# Pairing a minibinder with a Listeria outer surface protein

An exposed β-strand offers backbone groups that need hydrogen-bond partners, while the nonpolar side chains around it favor shelter from water. This site on an outer surface protein from Listeria presents both demands, with a helix and an acidic loop alongside.

Target sequence: MLGISLYLQDLDNVSETVQAAHQNGFSSIFSSLHIPEESKIDYRARLEELGKAAQENNMTLILDISENALKKIQLSFENAEAIHEIGVTGLRIDYGIGIQQIALLSQKVTVYLNASTIDQPFFK

Starting binder, 68 residues: MDKEFEAFFKLVRRVLKRIRKEAKGSKLEIWFSYRKDNLSYEAEVKVKGKSSKYYFSKDGKLLYAYES

The predicted pose of the binder on its target:
Amino acid sequence: MLGISLYLQDLDNVSETVQAAHQNGFSSIFSSLHIPEESKIDYRARLEELGKAAQENNMTLILDISENALKKIQLSFENAEAIHEIGVTGLRIDYGIGIQQIALLSQKVTVYLNASTIDQPFFK
Amino acid sequence: MDKEFEAFFKLVRRVLKRIRKEAKGSKLEIWFSYRKDNLSYEAEVKVKGKSSKYYFSKDGKLLYAYES
Repeated sequence: MLGISLYLQDLDNVSETVQAAHQNGFSSIFSSLHIPEESKIDYRARLEELGKAAQENNMTLILDISENALKKIQLSFENAEAIHEIGVTGLRIDYGIGIQQIALLSQKVTVYLNASTIDQPFFK
Repeated sequence: MDKEFEAFFKLVRRVLKRIRKEAKGSKLEIWFSYRKDNLSYEAEVKVKGKSSKYYFSKDGKLLYAYES
């Protein structure tokens, strides 16, 4: 398995970058997303671009993000369908999530717990 | 596409060739990290439950490696 970590603030052209990764044999994208209190970047639009590009290239997209950051872009762990619809196929979560919430999320996305799973990316 | 990304993927192909040769057909999980402002590129490799991290200069020279 060949994965690439991409950061939304580093990408000038999301679609071209993802296509190039696919052409070079990458099958998985990891993106850790921290949203500052004040930012000029439209992170919702950038994430939607990344998710669309991943879908178009049949790549998995694992997002490492807090629920508070998700709420800043009008998403939440309570609506896993909305997360999946933008192209996110996995969520990496550090802690503070209950078993019932994990079960609901897992209906639509793969849940990675930072401390516990063999399938967890090498990133923290 | 940005020339920096082209150089990055050229480096990826070289590093992969080296890692696959050293692994001698073992199953690999490999992650590369691209950061626009970093002075180096990073690769993390899992083989047989062991994890190694490699740092390369932007011209492809191995700078540092460790097993964790």

The binder's first strand pairs with target Met1, Gly3 and Ser5, and its helix lies against the target's strand and neighboring helix. All structures and binding outcomes here come from computation, not measurement. Target residues are always labelled as such; all others belong to the binder. Each candidate modifies the current lead, initially the starting design.

## Candidate 1

Problem: Asp2 sits near the like charge of target Asp12, and helix residue Phe5 contacts target Leu6, Leu11 and Thr17. What does Asp2→Glu/Phe5→His do?

Solution: Predicted affinity is about unchanged, and the lead stays. Glu2 has no stable partner, and His5 only grazes the target helix. Reduced repulsion and new packing by Tyr34 may offset the lost contacts.

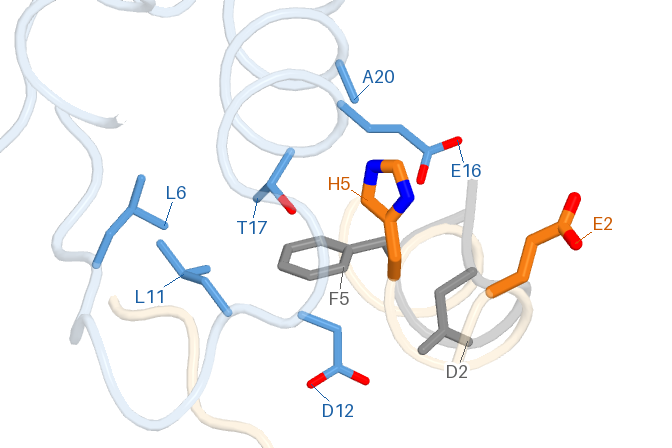
Phe5→His and Asp2→Glu near target Leu6, Leu11, Asp12 and Thr17, with old side chains gray, new ones orange and target residues blue. Dashes in these pictures mark polar contacts in a single prediction; the text goes by what most predictions agree on, which may be fewer bonds.

## Candidate 2

Problem: Besides Phe5, the helix places Phe8 on target Ile4 and Val12 on target Phe26, while loop residue Arg35 forms a salt bridge with target Asp10. How does Phe5→Pro/Phe8→Lys/Val12→Ile/Arg35→Gly fare?

Solution: It is a far poorer predicted binder and is dropped. No reliable bound arrangement emerges. Proline in a helix, charge against a nonpolar surface and removal of the bridging side chain could each contribute.

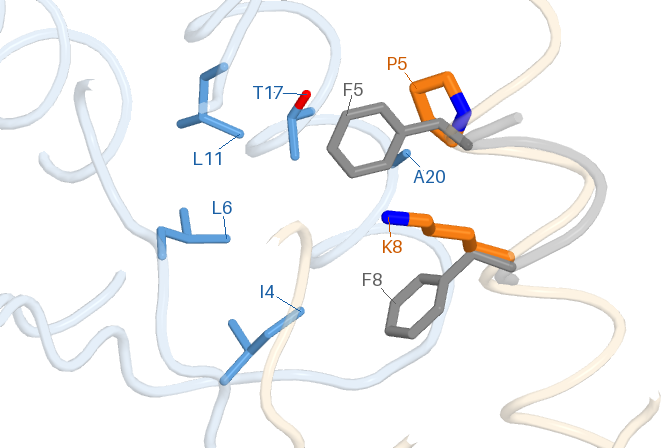
Phe5→Pro and Phe8→Lys near target Ile4, Leu6, Leu11 and Thr17.

## Candidate 3

Problem: Ser33, on the pairing strand, brushes target Ser5, and Tyr64, on the fourth strand, has no lasting target contact. What follows from Ser33→Thr/Tyr64→Arg?

Solution: Predicted affinity rises, making this the current lead. Thr33 rests against target Ser5, and Tyr34 gains contact with target Leu6. Threonine's branched side chain suits strands and adds packing surface, a plausible cause, although Arg64 may contribute.

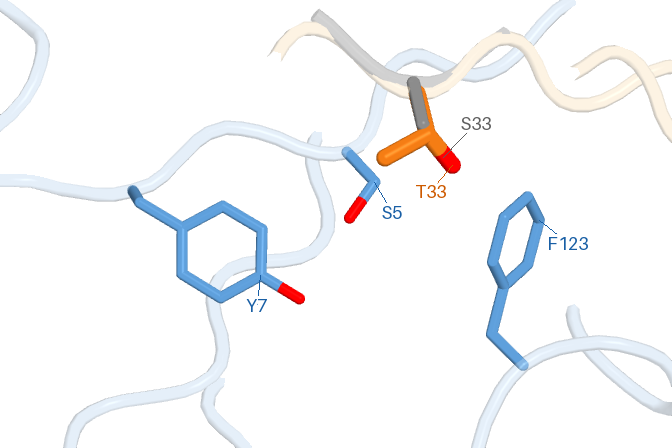
Ser33→Thr beside target Ser5, Tyr7 and Phe123.

## Candidate 4

Problem: Loop residue Lys36 lies against target Asp10 and makes a backbone hydrogen bond to it. What is the effect of Lys36→Asn?

Solution: The replacement is predicted to impair binding and is discarded. Asn36 still touches target Asp10, but the hydrogen bond disappears. Losing a positive charge beside this acidic loop probably adds to the cost.

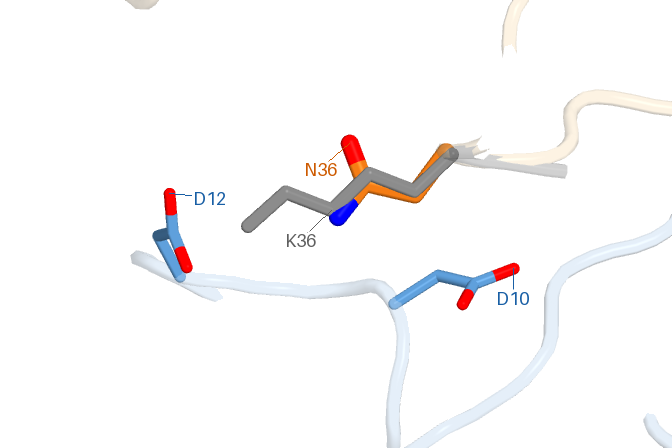
Lys36→Asn beside target Asp10 and Asp12.

## Candidate 5

Problem: Helix residue Phe9 sits among target Ile4, Ala20, Ala21, Asn24 and Phe26. How does this pocket respond to Phe9→Trp?

Solution: Predicted affinity falls, so Phe9 stays. Tryptophan reaches the same residues, but the binder shifts and Phe5 loses target Leu6 and Leu11. The larger ring seems to fit only by displacing its surroundings.

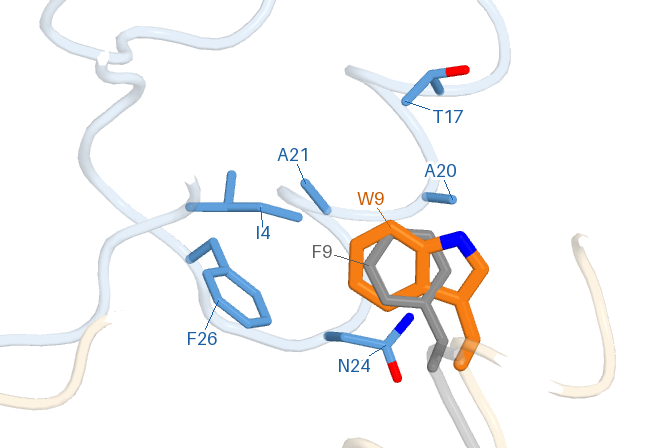
Phe9→Trp among target Ile4, Ala20, Ala21, Asn24 and Phe26.

## Candidate 6

Problem: Phe9 fills that pocket, while Ile30 pairs its backbone with target Met1 and Gly3 and contacts target Leu2. What happens with Phe9→Tyr/Ile30→Leu?

Solution: The pair is computed to be strongly unfavorable and is not kept. Tyr9 loses target Ile4 and hydrogen-bonds to the backbone of target Ala21, while Leu30 keeps isoleucine's contacts. The added hydroxyl, leucine's weaker strand preference or both could be responsible.

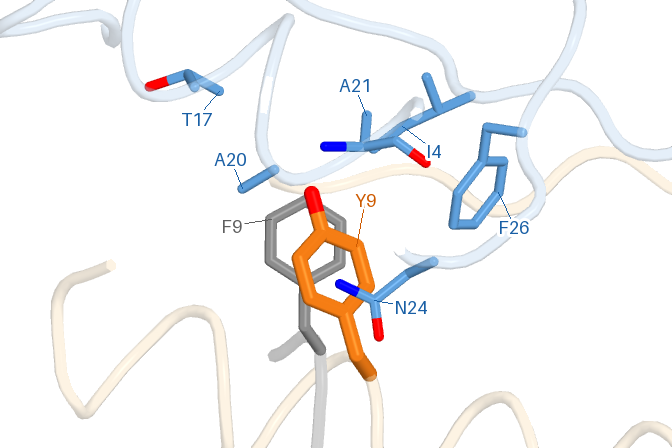
Phe9→Tyr among target Ile4, Ala21, Asn24 and Phe26.

## Candidate 7

Problem: Ile30 rests its side chain on target Leu2. Does Ile30→Val, which removes one carbon, matter?

Solution: Predicted binding is much the same, and the lead stands. Val30 preserves the backbone pairing and the contact with target Leu2. Like isoleucine, valine branches at the β-carbon, which may matter more here than size.

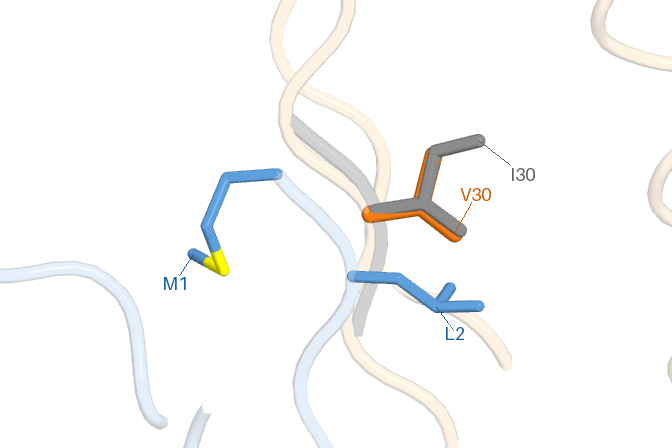
Ile30→Val beside target Met1 and Leu2.

## Candidate 8

Problem: The binder's Met1 touches target Glu16 and Ala20, with a backbone hydrogen bond to the former. What does Met1→Lys bring?

Solution: Predicted affinity hardly moves, and Met1 remains. Lys1 finds no regular partner, despite its charge being opposite to that of target Glu16. A mobile chain end may leave lysine in water.

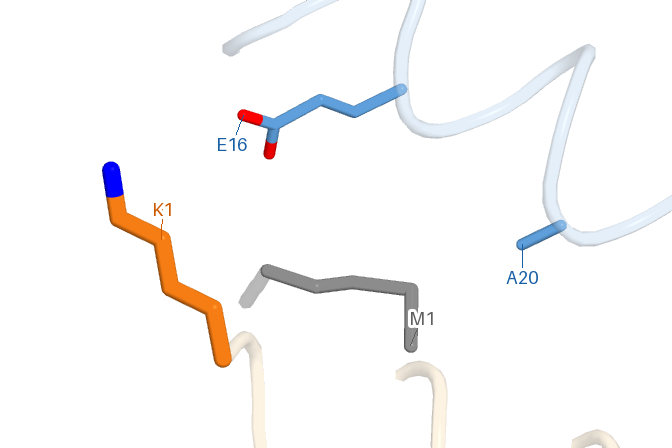
Met1→Lys near target Glu16 and Ala20.

## Candidate 9

Problem: Phe9 spans the pocket from target Ile4 to target Asn24. What does Phe9→Tyr do alone?

Solution: It is computed to be roughly neutral and is not adopted. Tyr9 packs only against target Asn24 and Phe26. The large loss in candidate 6 therefore appears to require Leu30, alone or together with tyrosine.

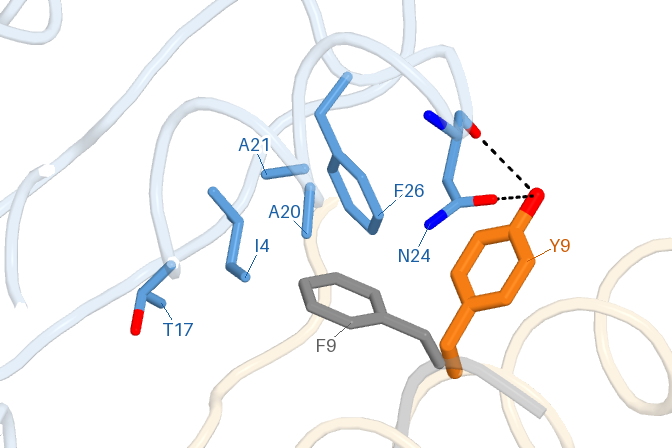
Phe9→Tyr with target Ile4, Ala20, Ala21, Asn24 and Phe26.

## Candidate 10

Problem: Thr33 lies against target Ser5 across the paired strands. How does Thr33→Ala compare?

Solution: This is a poorer predicted binder, so threonine stays. Ala33 contacts target Phe122 instead, and Tyr34 loses target Leu6. With candidate 3, this suggests that threonine supports the strand and its packing better than smaller, unbranched residues.

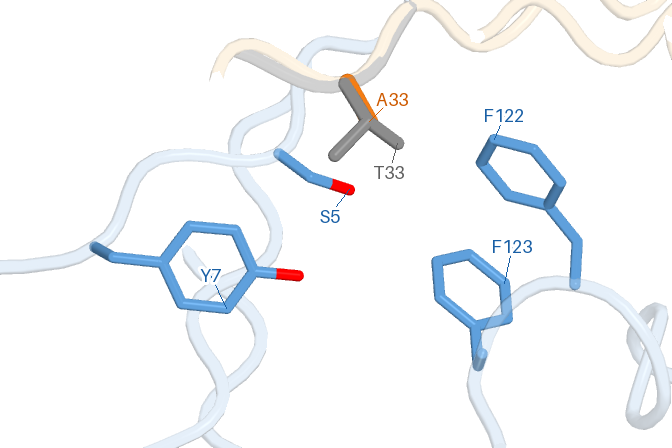
Thr33→Ala near target Ser5, Tyr7 and Phe122.

## Candidate 11

Problem: Met1 and Phe5 touch the target helix, Ile30 meets target Leu2, and second-strand Lys46 contacts target Pro121 and Phe122. What results from Met1→Ile/Phe5→Tyr/Ile30→Leu/Lys46→Pro?

Solution: Predicted affinity falls sharply, and the candidate is rejected. The binder cannot be placed with confidence. Proline lacks the amide hydrogen used in sheet pairing and may disrupt the fold; Leu30 is also suspect, but neither is isolated.

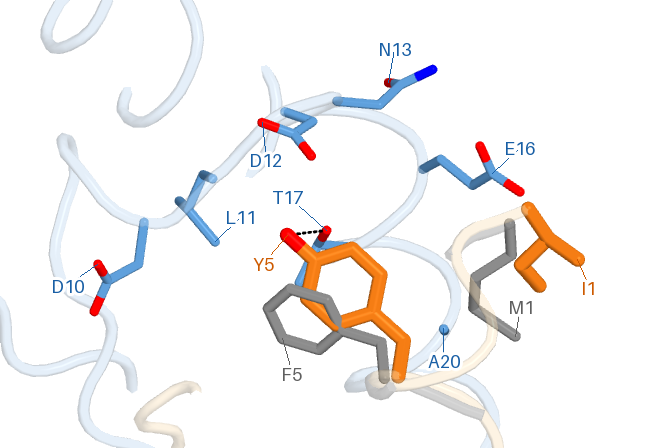
Phe5→Tyr and Met1→Ile near target Leu11, Glu16, Thr17 and Ala20.

## Candidate 12

Problem: In the binder's sheet, Glu29 touches target Met1, Tyr34 touches target Leu6, and Glu44 and Lys46 both reach target Phe122. How does Glu29→Lys/Tyr34→Phe/Glu44→Ile/Lys46→Glu perform?

Solution: It is a comparable predicted binder, leaving the lead in place. Lys29 retains target Met1, and Phe34 keeps its backbone pairing while packing against target Asp10. Neither Ile44 nor Glu46 holds target Phe122, suggesting that this contact is dispensable unless the changes compensate for one another.

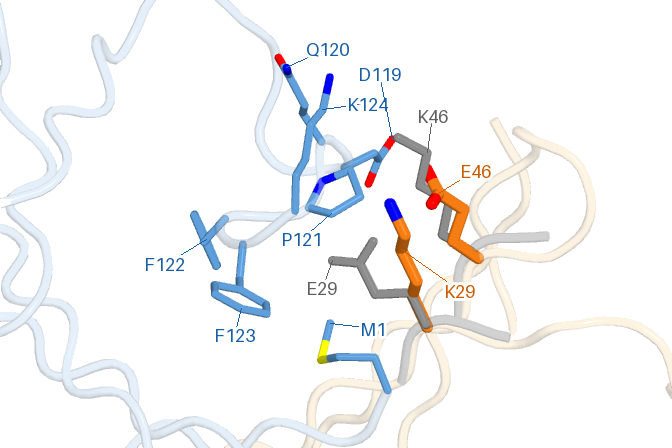
Glu29→Lys and Lys46→Glu near target Met1, Asp119, Pro121 and Phe122.

## Candidate 13

Problem: Phe9 occupies the pocket beside target Ala21, and Ile30 covers target Leu2. What about Phe9→Tyr/Ile30→Met?

Solution: The combination is predicted to impair binding greatly and is set aside. Tyr9 hydrogen-bonds to the backbone of target Thr17 and Ala21; Met30 stays paired but loses target Leu2. Since tyrosine alone is tolerated, position 30 probably needs β-branching, at least alongside Tyr9.

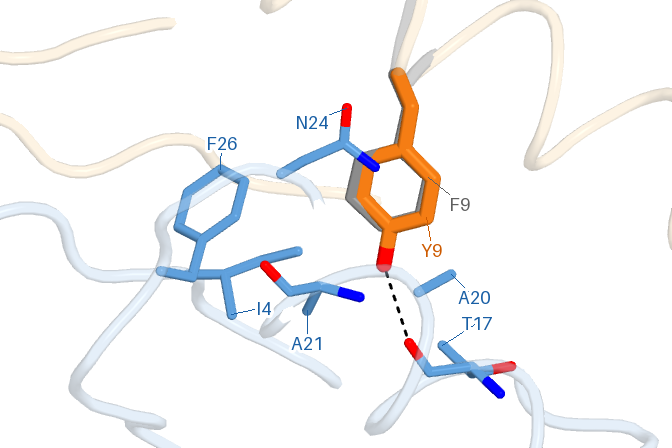
Phe9→Tyr near target Thr17, Ala20, Ala21 and Phe26.

## Candidate 14

Problem: The binder's Met1 lies on target Glu16 and Ala20. What does Met1→Leu change?

Solution: The result is a better predicted binder and becomes the current lead. Leu1 keeps the backbone hydrogen bond to target Glu16 and the contact with target Ala20. No new contact explains the gain, though the less flexible leucine may settle more readily.

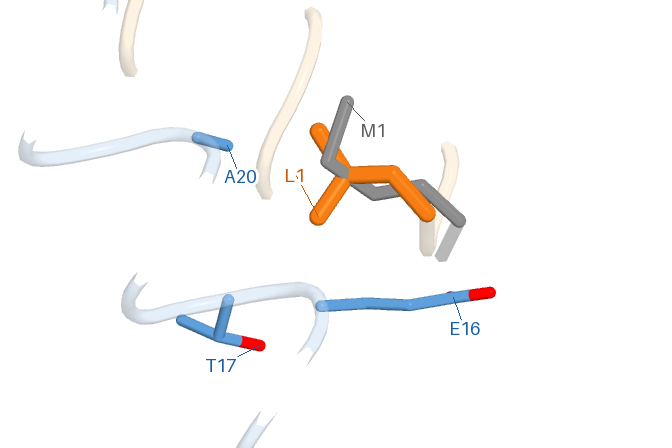
Met1→Leu beside target Glu16, Thr17 and Ala20.

## Candidate 15

Problem: Leu11 in the binder's helix makes no persistent target contact. What is expected from Leu11→Ala?

Solution: The replacement is computed to be favorable and is carried forward. Ala11 also lacks a target partner, so contacts offer no explanation. Alanine's strong helix preference might help indirectly.

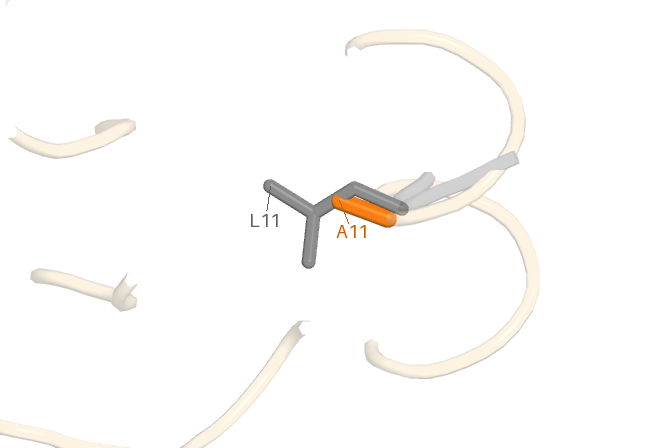
Leu11→Ala, with no target residue near enough to draw.

## Candidate 16

Problem: Helix residue Leu16 contacts target Leu2, while Phe32 pairs with target Gly3 and Ser5 and touches target Phe26. How does Leu16→Thr/Phe32→Leu fare?

Solution: Predicted affinity falls, and the pair is dropped. Both positions keep their partners, but Arg13 loses its hydrogen bond to target Asn24. Threonine is more polar and less suited to helices than leucine, a possible cause that this pair cannot establish.

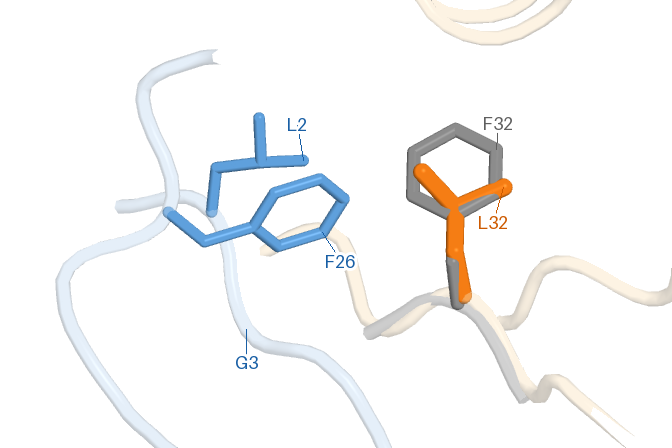
Phe32→Leu beside target Leu2, Gly3 and Phe26.

## Candidate 17

Problem: Tyr66, on the fourth strand, has no regular target partner. What does Tyr66→Val do?

Solution: Predicted binding is essentially unaltered, and tyrosine stays. Val66 likewise does not engage the target, and both residues suit a strand, which probably makes the exchange harmless.

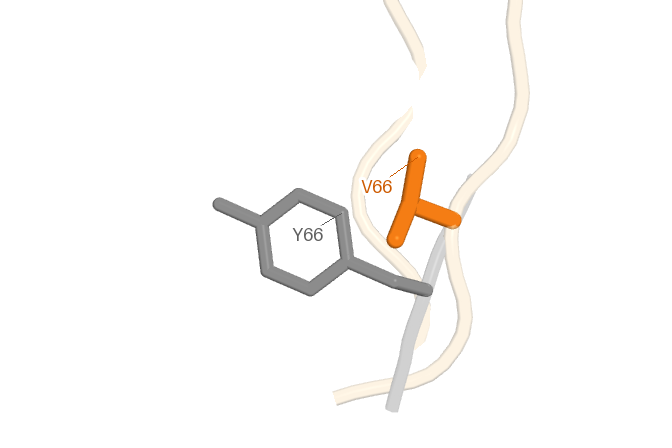
Tyr66→Val, with no target residue within drawing range.

## Candidate 18

Problem: Leu1 touches target Ala20, Glu29 touches target Met1, Tyr34 pairs with target Ser5, and Lys36 hydrogen-bonds to target Asp10. What follows from Leu1→Phe/Glu29→Lys/Tyr34→Arg/Lys36→Leu?

Solution: This is a much poorer predicted binder and is discarded. Phe1 and Lys29 only skim the target, and Leu36 lacks the hydrogen bond. Arg34 forms a salt bridge with target Asp10 but loses its backbone pairing, while Arg35 loses its own bridge. Although Trp31 and Thr33 gain hydrogen bonds to target Ser5, these apparently cannot repay the combined losses.

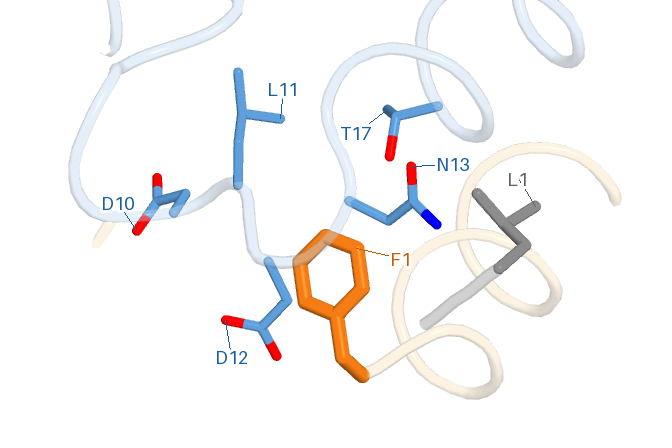
Leu1→Phe near target Asp12, Asn13 and Thr17, with the old binder superimposed on the new pose.

## Candidate 19

Problem: Phe5 contacts target Leu6, Leu11 and Thr17, and helix residue Lys10 has no stable target partner. Leu28 pairs with target Met1, and Phe32 lies on target Phe26. What does Phe5→Leu/Lys10→Arg/Leu28→Ala/Phe32→Leu do?

Solution: It is predicted to improve binding and becomes the current lead. Leu5 retains only target Thr17, Tyr34 gains target Leu11, and Ala28 and Leu32 preserve their predecessors' contacts. Arg10 stays unengaged, and Glu29 approaches the like charge of target Asp119. These contacts do not clearly explain the gain, and no single replacement earns the credit. Leu32 and the loss of Arg13's hydrogen bond both recur here, pointing toward Thr16 as the liability in candidate 16.

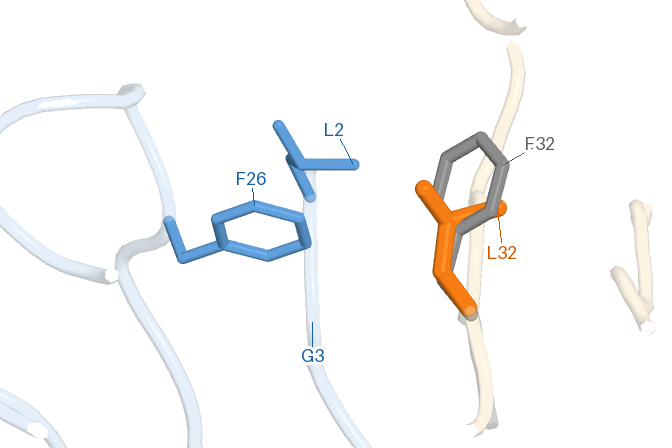
Phe32→Leu with target Leu2, Gly3 and Phe26.

## What the target asks of a binder

Candidate 19 is the best overall, a far better predicted binder than the start, with a confidently modelled interface. It carries Met1→Leu/Phe5→Leu/Lys10→Arg/Leu11→Ala/Leu28→Ala/Phe32→Leu/Ser33→Thr/Tyr64→Arg.

Final sequence: LDKELEAFFRAVRRVLKRIRKEAKGSKAEIWLTYRKDNLSYEAEVKVKGKSSKYYFSKDGKLLRAYES

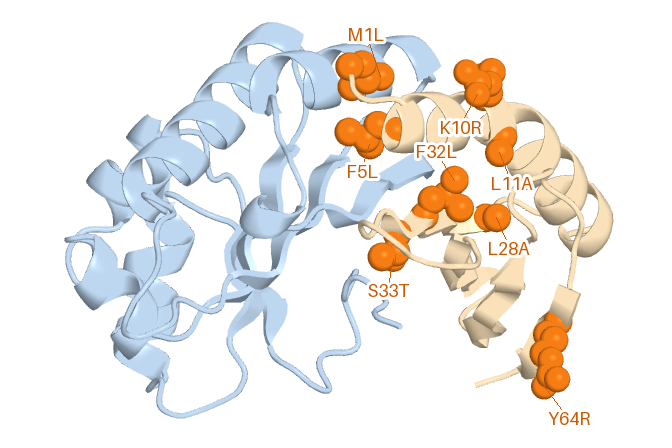
The final complex, with the target pale blue, the binder pale orange and side chains that differ from the start as orange spheres.

The predictions favor a binder strand, residues 28 to 34, paired with target Met1, Gly3 and Ser5. They prefer β-branched residues at two of its positions: isoleucine or valine at 30 and threonine at 33. Trp31 packs broadly against the target, although no candidate tests it.

On the helix side, they favor a nonpolar face made of Phe8, Phe9, Val12 and Leu16, with a single aromatic ring at 9. Leucine is preferred at 1 and accommodated at 5 and 32. Beside target Asp10, they favor keeping the positively charged Arg35 and Lys36.

The predictions argue against tryptophan at 9, alanine at 33 and asparagine at 36. With less certainty, because the replacements come in groups, they also discourage leucine or methionine at 30, polar residues at 8 and 16, proline within the helix or sheet, and trading backbone pairing for a new salt bridge.